The target is a DUF3102 domain-containing protein from Cyanophyceae.

Target sequence: MTGRLNKLQQDLKNIETEVANLAERMREKYRIYLDLLGESLYKQAIGAVYYICTRYYGGEFLALSHSNRQKLQEEIKALGQEAKASLQQLGEQSFDRGTFSGVGFSKSPAETKNTPDFLKLFLNKPENIAATGEINNPDILLYCCRVLEKNCIEILNHLSKQINQQLQKAYILPPYLPSQIIDMAIQAGEEGQSLGGGNNMLNILVEAKNPEPEEEKDEDEDEDDGDDHDFSSGKVTKVTAIHLRMAELEFADTRLSVERNQIRSLWEQLNRLGKQYYHLRKEYTIAQAEAAWRSSWYD

Starting minibinder sequence: SIKVEVRYRIPGQSLEEAKREIEREFEKALEKAESEELRERILRIKKIFLKMAEVLYEAGLPFTLSGTIPN

In silico complex, binder last:
Amino acid sequence: MTGRLNKLQQDLKNIETEVANLAERMREKYRIYLDLLGESLYKQAIGAVYYICTRYYGGEFLALSHSNRQKLQEEIKALGQEAKASLQQLGEQSFDRGTFSGVGFSKSPAETKNTPDFLKLFLNKPENIAATGEINNPDILLYCCRVLEKNCIEILNHLSKQINQQLQKAYILPPYLPSQIIDMAIQAGEEGQSLGGGNNMLNILVEAKNPEPEEEKDEDEDEDDGDDHDFSSGKVTKVTAIHLRMAELEFADTRLSVERNQIRSLWEQLNRLGKQYYHLRKEYTIAQAEAAWRSSWYD
Amino acid sequence: SIKVEVRYRIPGQSLEEAKREIEREFEKALEKAESEELRERILRIKKIFLKMAEVLYEAGLPFTLSGTIPN
Repeated sequence: MTGRLNKLQQDLKNIETEVANLAERMREKYRIYLDLLGESLYKQAIGAVYYICTRYYGGEFLALSHSNRQKLQEEIKALGQEAKASLQQLGEQSFDRGTFSGVGFSKSPAETKNTPDFLKLFLNKPENIAATGEINNPDILLYCCRVLEKNCIEILNHLSKQINQQLQKAYILPPYLPSQIIDMAIQAGEEGQSLGGGNNMLNILVEAKNPEPEEEKDEDEDEDDGDDHDFSSGKVTKVTAIHLRMAELEFADTRLSVERNQIRSLWEQLNRLGKQYYHLRKEYTIAQAEAAWRSSWYD
Repeated sequence: SIKVEVRYRIPGQSLEEAKREIEREFEKALEKAESEELRERILRIKKIFLKMAEVLYEAGLPFTLSGTIPN
């Protein structure tokens, strides 16, 4: 083995050690962040429900009996505590080998409709990712972090779904709007589609039948009745529902913003190590191939 | 950003007409897409809008769906 191959191998081992150290720092920092996120999520979810039940649907909330208001509030508290516990558990287990099994890191799917965006980043690099032991590969560490971030978003969306279902069951949100529509609006928001709302809420516009063609006929041709076009003034109903988003939670809670910035710094370090690792792996493979060519060439 | 707005009208608009309107709006969005990642995201959002139209049509509800897709 040449001195060049030995040096490249040592440099790769050094980077693997740095990645393992970064993985432990990532694990601890995410654990802290997720504990804070759980606390903040609980408070902000209750705040959003308060806003919906008072500012937006006060009449519907007042129509509930005292007992049913208490029941609704207890359900919302229970859902918030469950989500908080899920985030805490995620922080305790996120870099363990078991976190890969639930994502479909199986041998098979090159690509499916249900493939998470994070997994799509790995589909073009079909390395064995069934990791055991220490995380010393920057691609595996990157995958772990991206899966964790995706699971956070899924916990928030699950909580949003559960809360909206309780609000709909209590007739706070319109029972005639299929709950599937609210859930699909949340999914669109995950893809980056803004549906309005802000403050951990989203809007769905429900319009009455469009009367404009009928009104145009009546006014233009034969009728001057001085009407207000009632169709325009009373036709659009805005349904406001809960959509808990990490960016909005972090904006509203400075403690989360601070921890997110520290995590972002660790992501920058991971990106730097990943580039160095990729470069050294490439050089090592080239050096191995050159040696193999020379040893097999004859003439 | 890319703005998408779809209005669904009852009566006089069939589910197929509503789906064609959604397809047209998303074709406009795809023309503006600057990357393959953004194109894939737009297609996923389109599928969601098409499913929403099916559910809202069955329920007999008129609807407007609009939003912005970041670049």

All structures and binding outcomes described here are computed predictions, and none has been measured.

What happens when the binder's second helix takes I to K at position 45 and K to E at position 47? I45 rests against target E191 and Q193, while K47 has no steady partner on the target. The pair comes out behind in the prediction, so the starting design remains the current lead. The variant cannot be placed on the target with confidence. A charge replacing a hydrophobic contact at position 45 is a plausible cause, but neither mutation is tested alone.

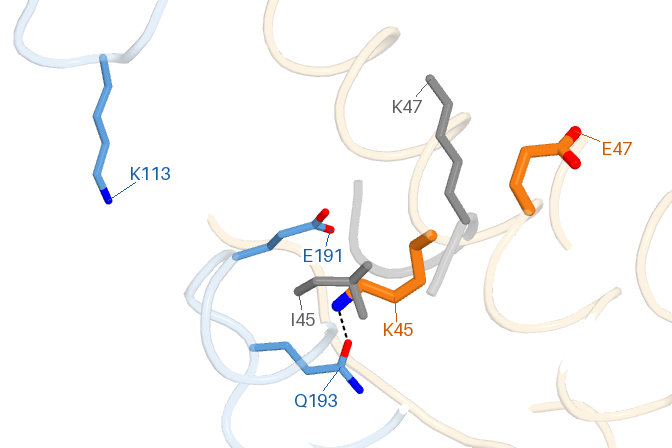
I to K at position 45 and K to E at position 47 are shown with target K113, E191 and Q193, with old side chains gray, new ones orange and target residues blue. Each close-up shows one of several predicted models, with close polar atoms joined by dashes; the description keeps to bonds found in a majority of the models.

How does the binder fare with L to F at position 56, in the second helix, and P to S at position 62, in the second strand? L56 touches target I181, and P62 lies against target E207, sharing a backbone hydrogen bond with it. Predicted affinity rises, and both mutations enter the current lead. F56 reaches target L177 and V206 as well as I181, while S62 keeps the proline's contacts. Binder V55 also gains contact with target M184, and binder L61 with target V206. The larger ring probably fills this hydrophobic patch better, though serine may also suit the strand better than proline.

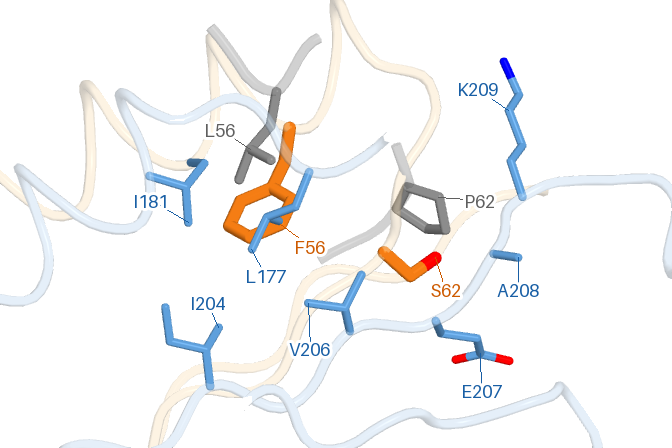
L to F at position 56 and P to S at position 62 appear with target residues including L177, I181, V206 and E207.

What follows from R to V at position 44 together with I to V at position 45? In the second helix, R44 forms a salt bridge with target E191, and I45 touches target E191 and Q193. This step is predicted to impair binding and is not kept. V44 still touches E191 but cannot pair with its charge, and V45 reaches only Q193. Either loss could be responsible, and a new salt bridge between binder R9 and target E207 apparently does not compensate.

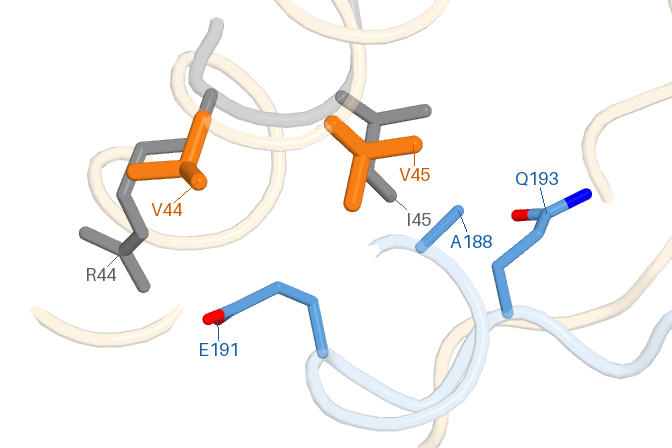
R to V at position 44 and I to V at position 45 are drawn with target A188, E191 and Q193.

What is the effect of I to Y at position 48 and T to Y at position 68? The helical I48 sits against target M184, Q187 and A188, while T68, in the second strand, pairs its backbone with that of target S194. Predicted affinity falls sharply, and the current lead stands. No reliable bound arrangement emerges. Tyrosine may be too bulky where the binder and target helices meet, although position 68 could share the blame.

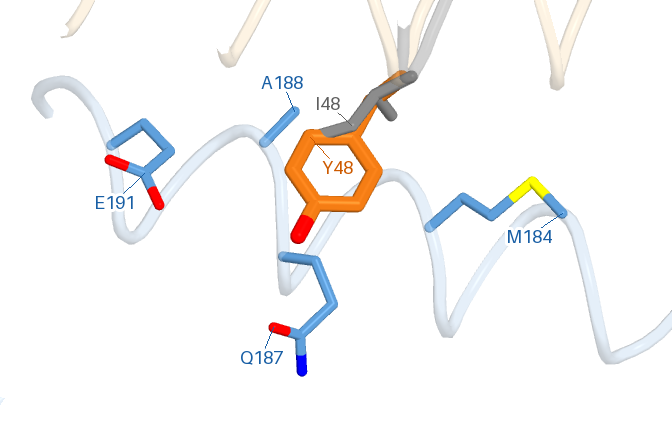
I to Y at position 48 is shown with target M184, Q187, A188 and E191.

Where does the design stand after F to W at position 49 and S to E at position 66? F49, in the second helix, contacts target Q193, and S66, in the second strand, only grazes target Q193, S194 and L195. The pair is predicted to stabilize the complex and is carried forward. W49 keeps the contact with Q193 and adds a hydrogen bond. E66 remains loosely engaged, now also brushing target L205, against which binder T64 settles. Tryptophan's ring NH, a donor that phenylalanine lacks, offers a likely explanation, but its contribution is not isolated.

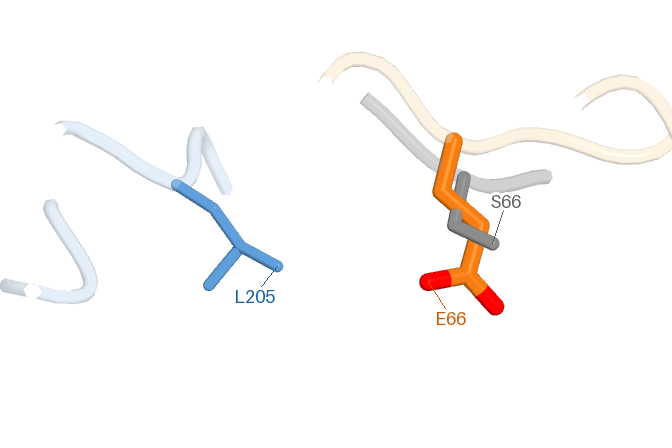
S to E at position 66 appears beside target L205, with the old binder laid onto the new pose.

What does T to I at position 64 do? This second-strand threonine touches target L205 and shares a backbone hydrogen bond with it. Predicted affinity stays about level, so the current lead keeps threonine. I64 preserves both interactions and also reaches target V236. The backbone pairing may be what counts here, and both β-branched residues suit a strand.

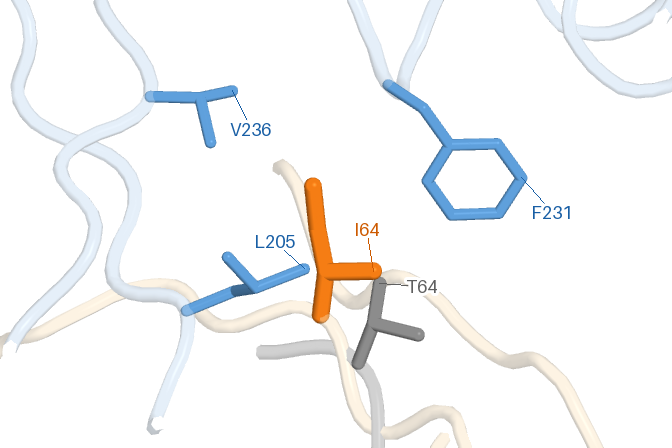
T to I at position 64 is drawn with target L205, F231 and V236.

How does the complex respond to L to E at position 61? L61, in the second strand, nestles against target Y176, L177 and V206. The mutation is predicted to destabilize the complex severely and is dropped. E61 loses those contacts and lies against target K209 instead. A carboxylate is probably a poor match for the hydrophobic surface that leucine covers.

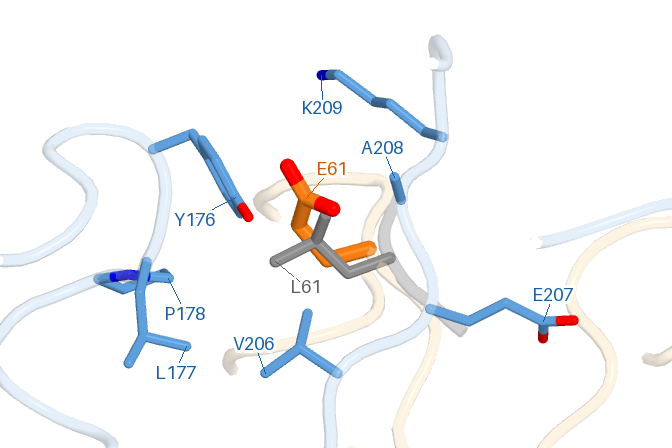
L to E at position 61 is shown with target residues including Y176, L177, V206 and K209.

What comes of I to N at position 45 combined with E to V at position 66? The helical I45 contacts target E191 and Q193, while the strand residue E66 skims target Q193, S194, L195 and L205. The variant comes out far behind in the prediction, and neither mutation is kept. N45 hydrogen bonds to the backbone of E191 but gives up isoleucine's packing, and V66 only brushes S194 and L195. Binder W49 also loses its hydrogen bond to Q193. Lysine, valine and asparagine at position 45 all accompany setbacks, suggesting that isoleucine's size and hydrophobicity both matter, though each comes with another mutation.

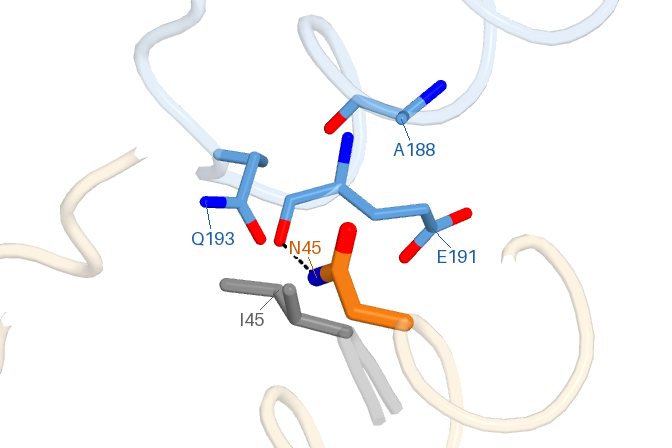
I to N at position 45 appears with target A188, E191 and Q193.

What about E to Y at position 66 on its own? The glutamate makes only glancing contact from the second strand with target Q193, S194, L195 and L205. The prediction is essentially a tie, and E66 stays. Y66 leans on L205 and makes a backbone hydrogen bond to Q193, while binder R41 gains a hydrogen bond to the backbone of target E191. These added contacts do not explain the level result, but the position seems to tolerate quite different side chains.

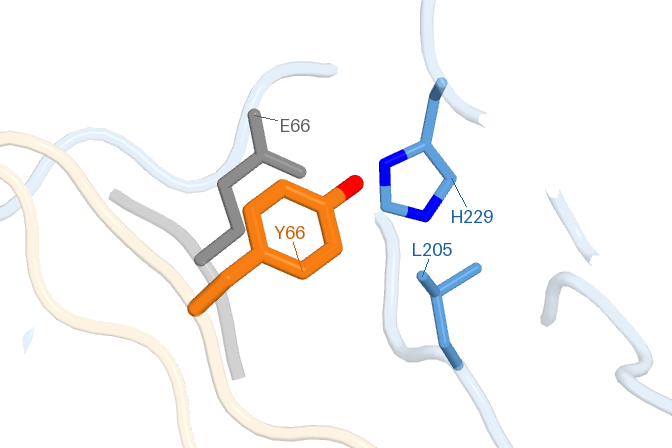
E to Y at position 66 is drawn with target L205 and H229.

How does M to D at position 52 turn out? M52 extends from the second helix onto target I181 and M184. This step is predicted to impair binding greatly, so methionine is retained. The variant has no dependable placement from which to read contacts. Aspartate is short and charged, and probably both leaves a gap and pays for shedding water against a nonpolar surface.

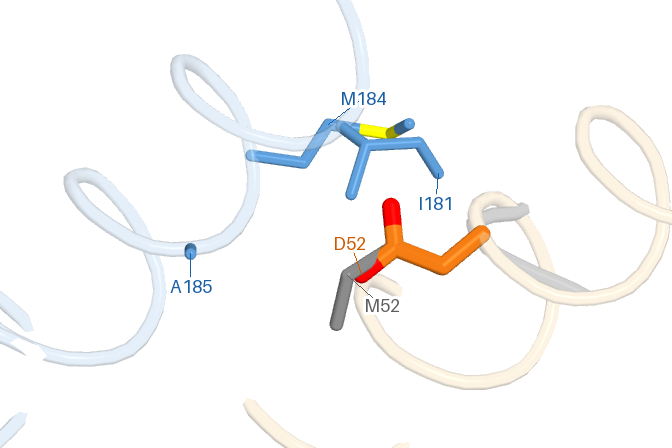
M to D at position 52 is shown with target I181, M184 and A185, with the variant laid onto the earlier design's pose.

What results from R to K at position 44? The helical arginine lies against target E191 and forms a salt bridge with it. Predicted binding hardly changes, and the current lead stays. K44 still touches E191 but forms no salt bridge despite its positive charge. The bridge may contribute little, as is common when water competes for the charges.

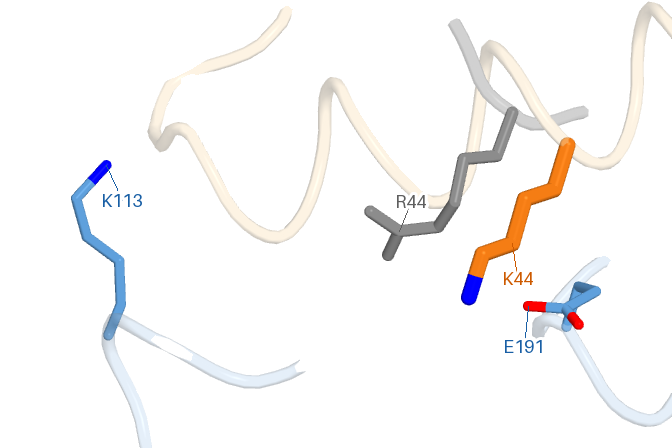
R to K at position 44 appears with target K113 and E191.

And how does R to V at position 44 fare by itself? Again, the arginine being replaced touches target E191 and pairs with its charge. The variant comes out about even in the prediction and is not adopted. V44 keeps the contact without any charge, supporting the idea that the bridge is dispensable. This also points to position 45 as the likelier problem in the earlier double valine step, although the lead has changed since then.

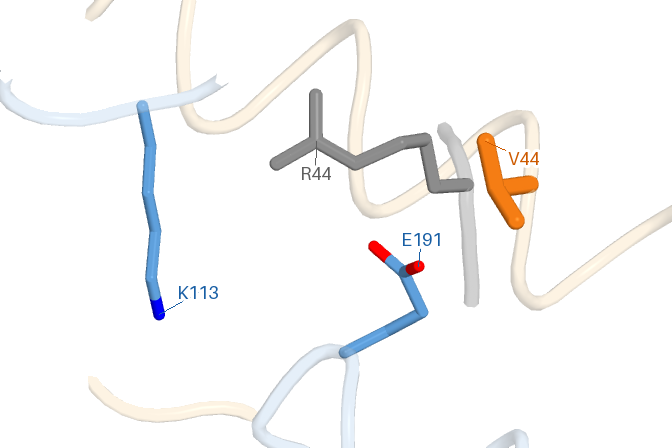
R to V at position 44 is drawn with target K113 and E191.

What happens with V to F at position 4? V4 sits in the binder's first strand and makes no consistent contact with the target. The mutation is predicted to improve binding and joins the current lead. F4 reaches target Q193, binder E66 gains a backbone hydrogen bond to that same residue, and binder I69 shifts from Q193 to target G192. The larger side chain likely helps enclose the glutamine alongside binder I45 and W49.

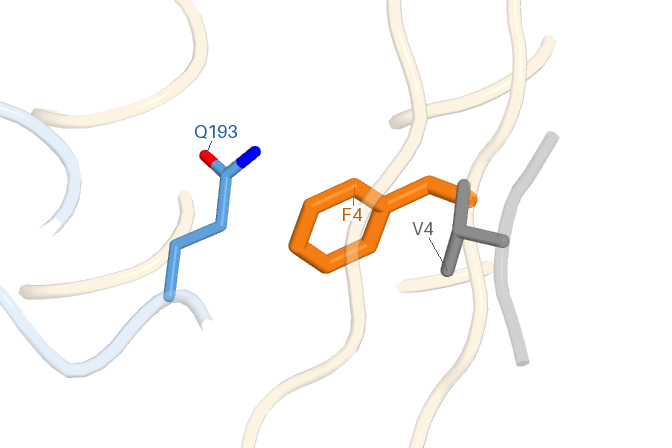
V to F at position 4 is shown with target Q193.

What is the effect of R to K at position 9? R9, in a binder loop, rests on target F231. Predicted affinity is about the same, so arginine stays. K9 has no lasting target contact, which suggests that the interaction with F231 adds little.

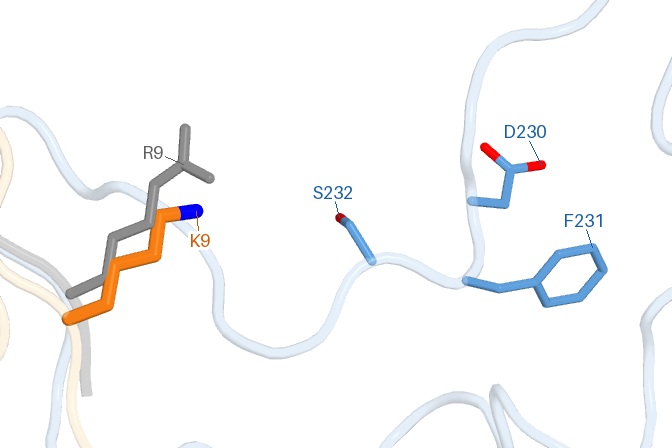
R to K at position 9 appears with target D230, F231 and S232.

The best design overall carries V to F at position 4, F to W at position 49, L to F at position 56, P to S at position 62 and S to E at position 66. It comes out far ahead of the starting design in the prediction, and its interface is modelled with confidence.

Final sequence: SIKFEVRYRIPGQSLEEAKREIEREFEKALEKAESEELRERILRIKKIWLKMAEVFYEAGLSFTLEGTIPN

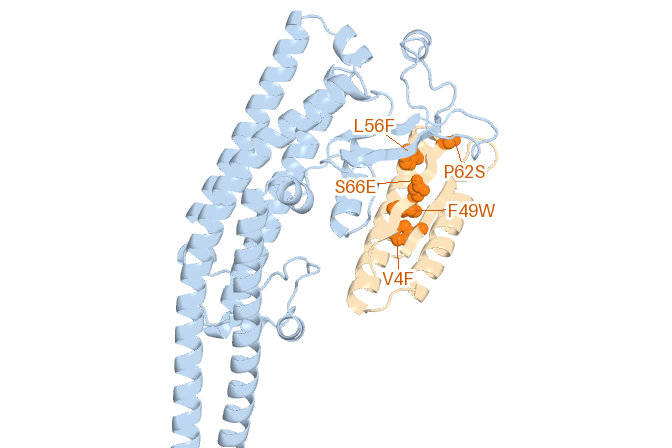
The whole final complex is shown with the target pale blue, the binder pale orange and the side chains that differ from the start as orange spheres.

Against this target, the predictions favor a hydrophobic binder face made of I48, M52, V55, F56 and L61, covering the target's surface from Y176 to A188 together with V206. They also favor surrounding target Q193 with an aromatic ring at binder position 4, isoleucine at 45 and an aromatic hydrogen bond donor at 49. Of the mutations kept, only the one at position 4 is tested alone, since F56 arrives with S62 and W49 with E66.

Binder positions 62, 64 and 68 hold target E207, L205 and S194 through backbone hydrogen bonds, so residues that maintain the strand are expected to suit them. Binder positions 9, 44, 64 and 66 accept the single substitutions tried, with no clear predicted gain. The predictions argue most clearly against acidic side chains at binder positions 52 and 61. On the weaker evidence of paired mutations, they also discourage a smaller, polar or charged residue at 45, and tyrosines placed together at 48 and 68.